Student: The target is a DUF6916 family protein from Sphingomonas: MTEAMVAIERFAPCVGQAFSIGDAPDGPALKLVEASPLTAHGNAVRAPFVLLFQSAHVPMLQQASYRLANPTAGTLDIFLVPVGRDAAGTLYEAVFN

The starting minibinder is: NNGEGLSEEELLEIVDEFMEYSDEIDEVKAEIKAVKGKDPVALAELKAEKKELYAERREILMEYGSPRFYNLLYRRLAQ

This is the structural model for those sequences.
Amino acid sequence: MTEAMVAIERFAPCVGQAFSIGDAPDGPALKLVEASPLTAHGNAVRAPFVLLFQSAHVPMLQQASYRLANPTAGTLDIFLVPVGRDAAGTLYEAVFN
Amino acid sequence: NNGEGLSEEELLEIVDEFMEYSDEIDEVKAEIKAVKGKDPVALAELKAEKKELYAERREILMEYGSPRFYNLLYRRLAQ
């Protein structure tokens, strides 16, 4: 199915680009700041990877699945976890196994 | 299962461990920025270290990720 085709190559060209949440034009935006491969363990079906997003949006988004959209990557549901903060805002991690 | 049966105190200790990895990742990111374009061997070593730190922090989420854990982590980050 189409979920098996979600690979790092869908996101790598989007590093530095914004993703929108939901259909609201005024909703929070997240900048994709990193897309990195991860070490596969055992019988991995897909080459695993991690995405790191950053947003200055306040309040910090709670961990949840969000409908994210970007003109290049398209639209998909991504589970985001806040993992850190810096001067540019909160960092959110999404792991694809 | 993941974190089921752990006390709040035990979960907070795991949040502390998570935050320590995040601090180490931030330090490695700063070192990468300092050597980028200057020392390709050091850069490659730092990128490998960052990859390992991300993997270790991710294992915490995979093992202990639960609504209780995520809420405690959220509160810690919001402080």

All structures and binding outcomes here come from computation rather than measurement.

Is the interaction likely to be reinforced by M62Q with L77W?

Tutor: No, it is likely to be badly undermined, and no reliable complex emerges. In the binder, Met62 only grazes target Asn97, but Leu77, on helix 3, nestles against target Met60, Pro82 and Val83. Tryptophan may be too bulky there, though the two mutations cannot be separated.

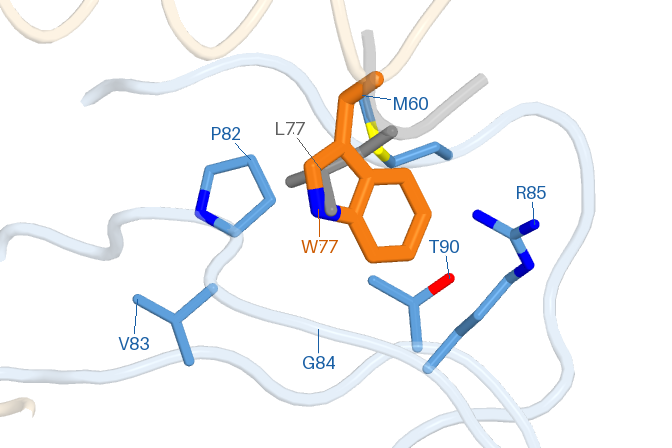
L77W near target Met60, Pro82 and Val83, with the old side chain gray, the new one orange and target residues blue. Throughout, dashed lines are the polar contacts of just the one model drawn; a bond that most other predictions lack is treated as absent in the text.

Student: Does a candidate with F18N and Y54L bind less or more avidly than the parent?

Tutor: Far less avidly, the model predicts, with no dependable placement. Binder Phe18, on helix 1, covers target Val83, while Tyr54, on helix 2, has no consistent contact. Trading a nonpolar ring for a small amide is the likelier cause.

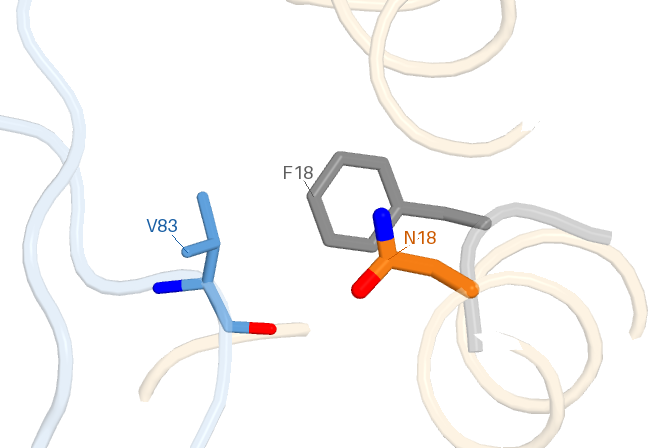
F18N beside target Val83.

Student: Does Y70A make a weaker or stronger partner?

Tutor: Much weaker, by prediction. Binder Tyr70, on helix 3, lies against target Gln63, Phe79 and Val81. Alanine reaches only Gln63, and neighboring binder Asn71 loses its hydrogen bond to that residue. A methyl group seems too small here.

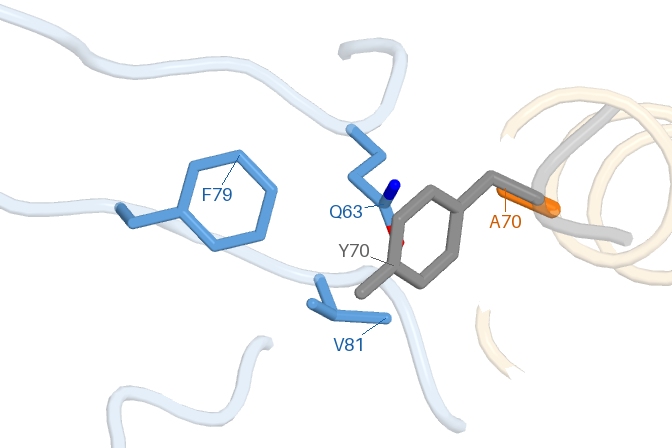
Y70A with target Gln63, Phe79 and Val81.

Student: Is the Y74M candidate worse at binding than the parent?

Tutor: Yes, it is predicted to be far worse. Binder Tyr74, on helix 3, rests on target Met60, Leu61 and Gln62 and hydrogen-bonds to the Met60 backbone. Methionine, lacking the hydroxyl, loses that bond and the Leu61 contact. Binder Asn71 also releases target Gln63, and new packing from helix 2 apparently cannot compensate.

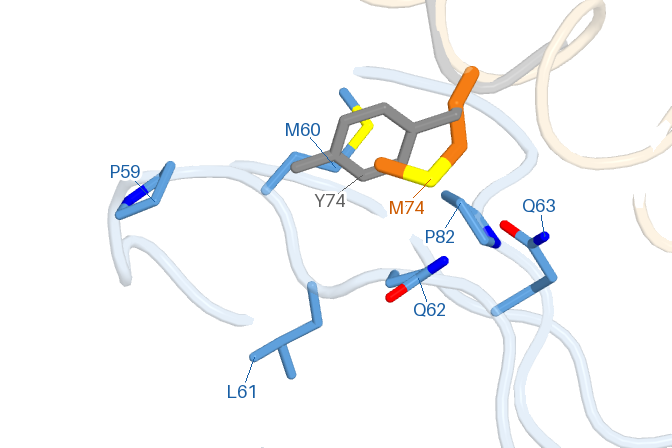
Y74M against target Met60, Leu61 and Gln62.

Student: In which direction does L77E push binding?

Tutor: Steeply downward in the prediction, leaving no credible complex. This lone mutation shows that binder position 77 matters. Leucine suits the nonpolar patch of target Met60, Pro82 and Val83, whereas burying a carboxylate there would probably be costly.

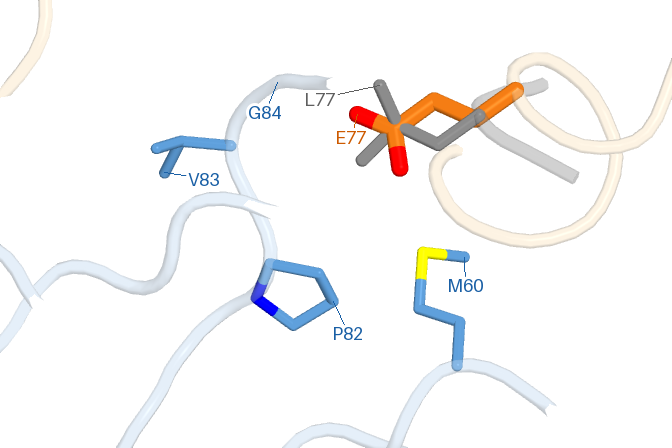
L77E laid onto the parent's pose, near target Met60, Pro82 and Val83.

Student: Is Q79E likely to reinforce the interaction?

Tutor: No, it likely leaves it about as is. The binder's terminal Gln79 brushes target Arg85, and glutamate hydrogen-bonds to it through backbone rather than forming a salt bridge. The starting design remains the parent.

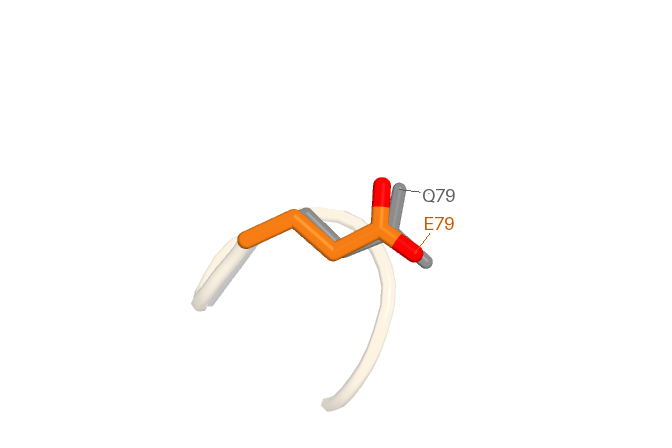
Q79E, with no target residue near enough to draw.

Student: With R57Q and L61S, is binding less or more avid?

Tutor: Less avid, as modelled. On helix 2, binder Arg57 leans on target Val83, which glutamine hardly reaches. Binder Leu61 skims target Val81 and Glu93, and serine keeps only the latter. Both shorter side chains plausibly leave nonpolar surface uncovered.

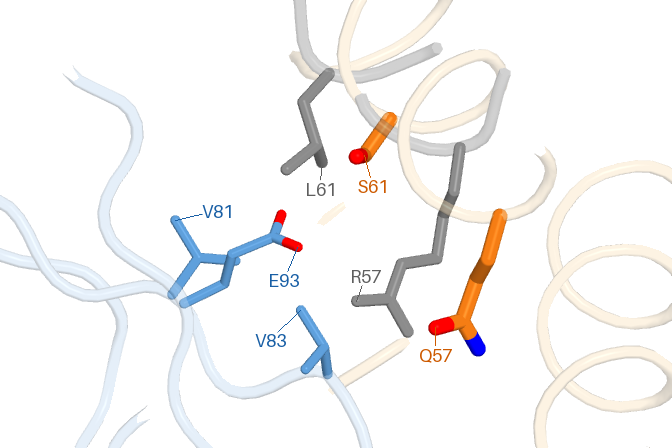
R57Q and L61S facing target Val81, Val83 and Glu93.

Student: Do R58N and Y70L give a weaker or stronger partner?

Tutor: Stronger, the prediction says, so this becomes the parent. Binder Arg58, on helix 2, touches target Leu38 and Val95, and asparagine keeps only Val95. Leu70 keeps only target Gln63. Elsewhere, binder Lys29 gains a salt bridge to target Glu34, and binder Lys51 meets target Pro37 and Thr39. The binder may settle differently, but neither mutation can take the credit alone.

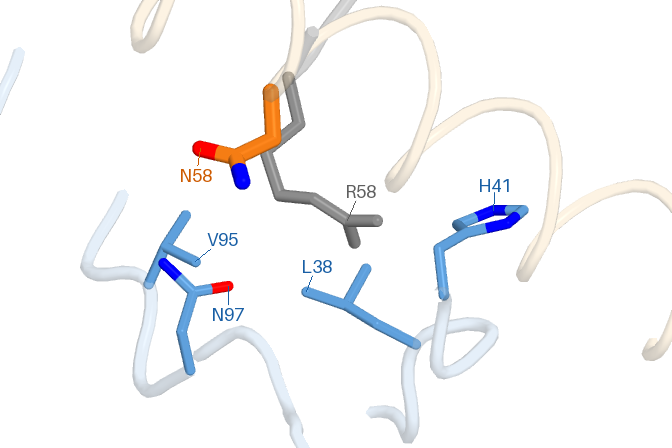
R58N near target Leu38 and Val95.

Student: Are Y54R and L70H together worse for binding than this parent?

Tutor: Yes, far worse in the model. Binder Tyr54 now hydrogen-bonds to target Glu34 and lies across Ser36, Leu38, Val50 and Leu52. Arginine forms salt bridges with target Glu34 and Glu93 but covers less of that surface, while His70 adds target Val81 to its Gln63 contact. Binder Lys29, Glu52 and Tyr74 lose their links to target Glu34, Thr39 and Pro82, respectively. New salt bridges evidently guarantee nothing.

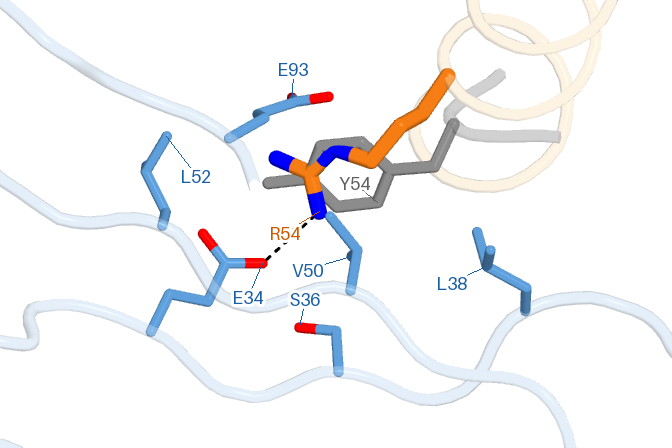
Y54R among target Glu34, Leu38, Val50, Leu52 and Glu93.

Student: Which way does Y74M push binding in the current parent?

Tutor: Sharply downward again, by prediction. Methionine still touches target Met60 and Gln62 but gives up Leu61, Pro82 and the hydrogen bond to the Met60 backbone. The same result in both parents suggests that tyrosine's ring, hydroxyl or both matter.

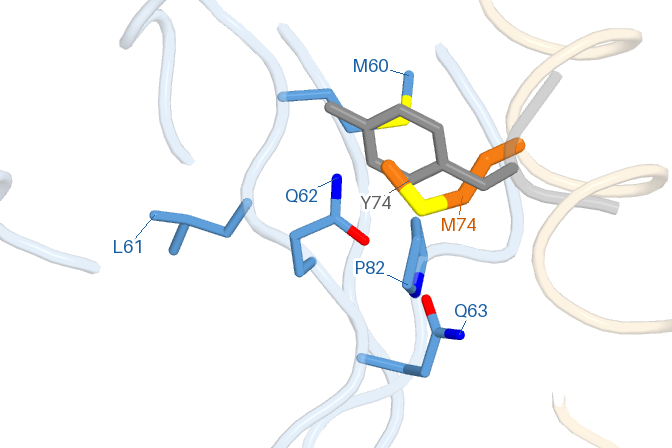
Y74M with target Met60, Leu61, Gln62 and Pro82.

Student: Are A55P and L77A likely to reinforce the interaction?

Tutor: No, they likely undermine it severely, and the binder finds no convincing position. Binder Ala55 scarcely meets target Leu38 and Thr39, but proline could distort helix 2. Alanine at 77 would leave much of target Met60, Pro82, Val83 and Gly84 uncovered. Either could be responsible.

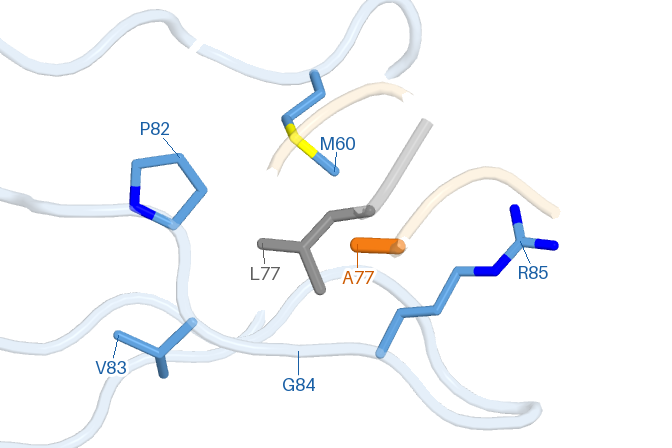
L77A beside target Met60, Pro82, Val83 and Gly84.

Student: Does the F18A candidate bind less or more avidly?

Tutor: Much less avidly, according to the model, which cannot dock it reliably. Here the loss of binder Phe18 is isolated. Its ring probably shields target Val83 and may also support the binder's own helices.

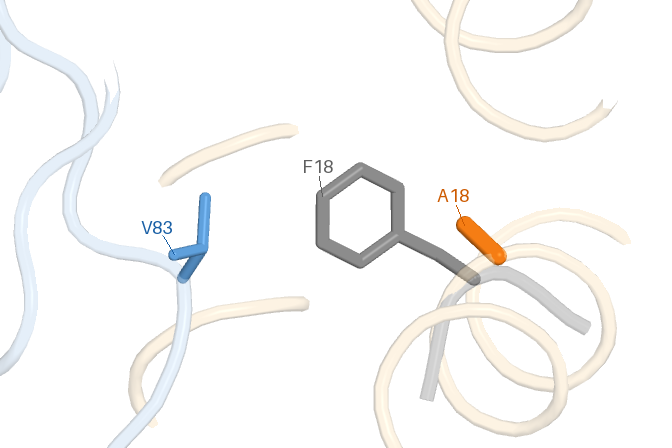
F18A laid onto the parent's pose, near target Val83.

Student: Is the K51D and Y54K candidate a weaker or stronger partner?

Tutor: Neither, by prediction, so the parent stays. On helix 2, Asp51 abandons the lysine's contacts with target Pro37, Leu38 and Thr39. Lys54 trades tyrosine's hydrogen bond and broad packing for a salt bridge to target Glu34. Binder Lys29, Glu52 and Asn58 lose contacts too. The contacts do not explain the even outcome, though this edge seems adaptable.

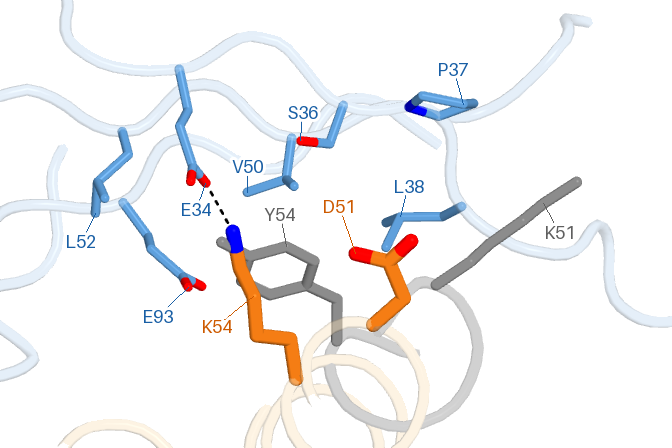
K51D and Y54K near target Glu34, Pro37 and Leu38.

Student: Is a candidate with Y54H and L77D worse at binding?

Tutor: Yes, it is expected to be far worse, with no trustworthy complex. Histidine replaces the binder tyrosine beside target Glu34, while aspartate brings charge to the nonpolar patch around target Pro82. Given the L77E result, I suspect the aspartate.

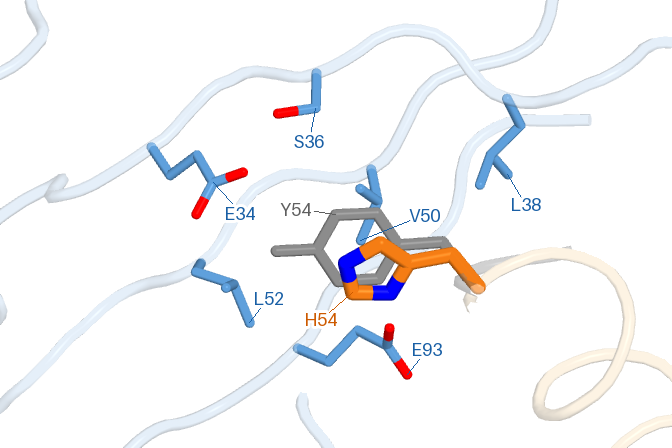
Y54H laid onto the parent's pose, near target Glu34, Leu38 and Leu52.

Student: In which direction do G3D and N58R push binding?

Tutor: Upward, as computed, and both pass into the new parent. Binder position 3, in a loop, makes no lasting contact either way. Where Asn58 touches only target Val95, the restored arginine also lies along Leu38 and Val50 and pairs with Glu93. Binder Arg57 gains a hydrogen bond to the target Val83 backbone, and binder Leu61 settles on target Val81, although binder lysines release target Glu34 and Pro37. Arginine is the plausible driver, but it is not tested alone.

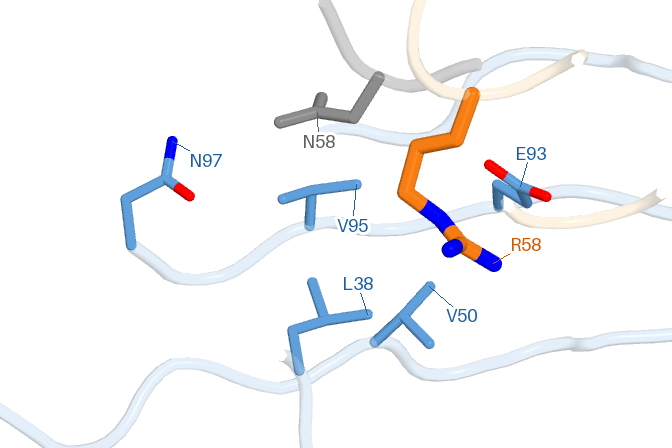
N58R with target Leu38, Val50, Glu93 and Val95.

Student: Are S22A and A55Q likely to reinforce the interaction?

Tutor: No, they likely undermine it. Binder Ser22, on helix 1, hydrogen-bonds to the target Val83 backbone, which alanine's side chain cannot do. Binder position 55 stays essentially clear of the target with either residue, so the missing hydroxyl is the likelier reason.

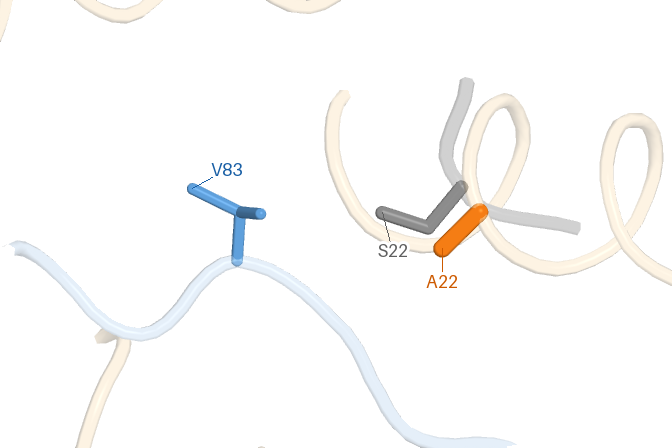
S22A next to target Val83.

Student: Does G5N make binding less or more avid?

Tutor: It is predicted to be about equally avid. Neither glycine nor asparagine engages the target from this binder loop, and the mutation is not kept.

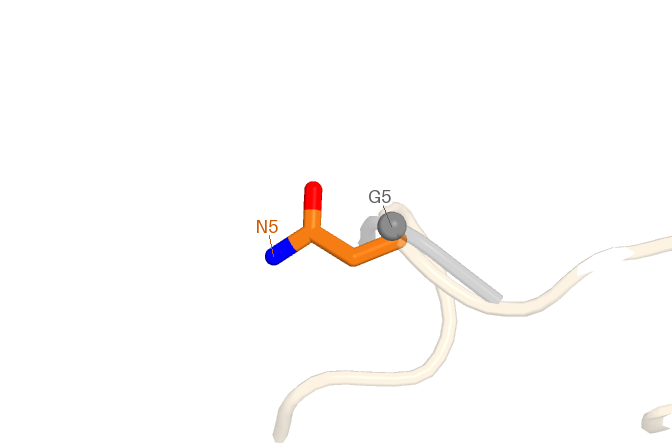
G5N, with no target residue within drawing range.

Student: Do Y21L and S22P make a weaker or stronger partner?

Tutor: Far weaker, the model suggests, and no well-defined complex forms. Binder Tyr21 has no regular target contact. Proline at 22 removes the hydroxyl that bonds to target Val83 and may kink helix 1, though Y21L could contribute.

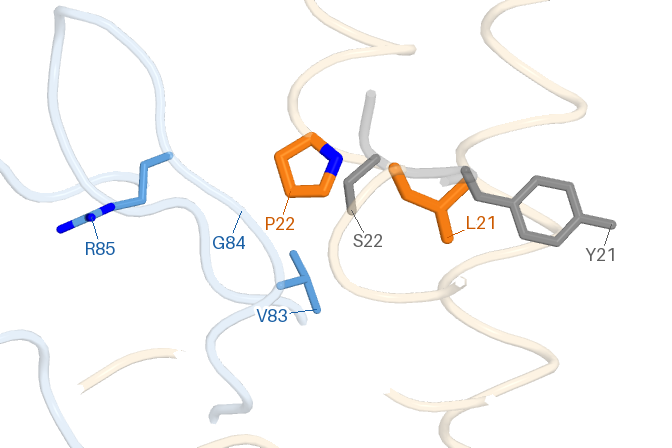
Y21L and S22P laid onto the parent's pose, near target Val83, Gly84 and Arg85.

Student: Is the D26N candidate worse at binding than the parent?

Tutor: No, it is predicted to be better, and the mutation is kept. Binder Asp26, on helix 1, makes no persistent contact, whereas asparagine hydrogen-bonds to the target Arg85 backbone. Its amide can donate a hydrogen bond, and shedding the negative charge may also ease the approach to target Asp86.

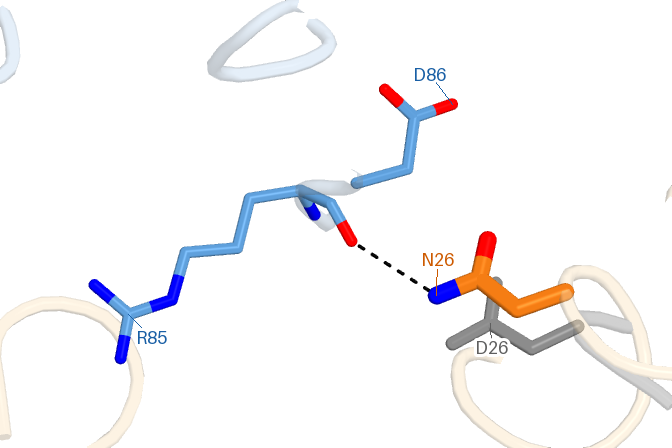
D26N beside target Arg85 and Asp86.

Student: Which design is best overall?

Tutor: That last candidate, which differs from the start by G3D, D26N and Y70L. It is predicted to bind far better, with a confidently modelled interface.

Its sequence is: NNDEGLSEEELLEIVDEFMEYSDEINEVKAEIKAVKGKDPVALAELKAEKKELYAERREILMEYGSPRFLNLLYRRLAQ

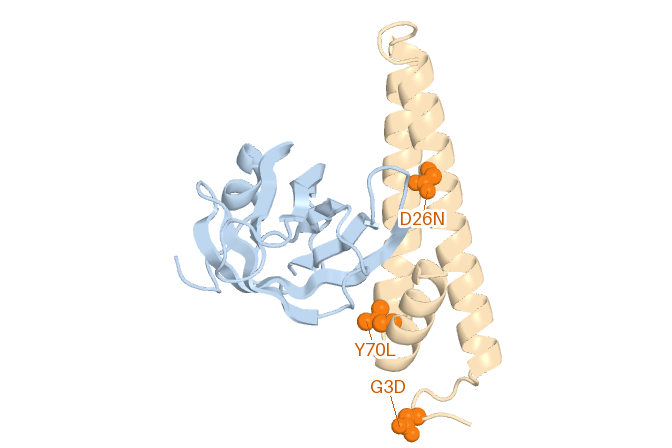
The final complex, with the target pale blue, the binder pale orange and side chains that differ from the start as orange spheres.

Student: What does this target want from a binder?

Tutor: The predictions favor nonpolar cover for the target strand around Val83, edged with hydrogen bonds to its backbone. Binder Phe18 supplies a large ring over Val83, and Leu77 a medium-sized nonpolar side chain for the patch from target Met60 to Pro82, Val83 and Gly84. Binder Tyr74 both packs and hydrogen-bonds at the target's Met60 loop. Beside target Gln63, binder Asn71 provides an amide, and position 70 accommodates leucine or tyrosine.

Neutral hydrogen-bonding side chains suit binder positions 22 and 26, which meet the backbone of target Val83 and Arg85, while binder Lys29 pairs with target Asp86. Binder Arg57 and Arg58 combine long stems for packing with charge for target Glu93, and binder Leu61 covers target Val81.

The predictions argue against shrinking binder Phe18, putting charge at 77, methionine at 74 or alanine at 70. Other sizes at 77 and helix prolines also fare poorly, though only in paired mutations. Binder positions 5 and 79, and 51 and 54 changed together, look more forgiving.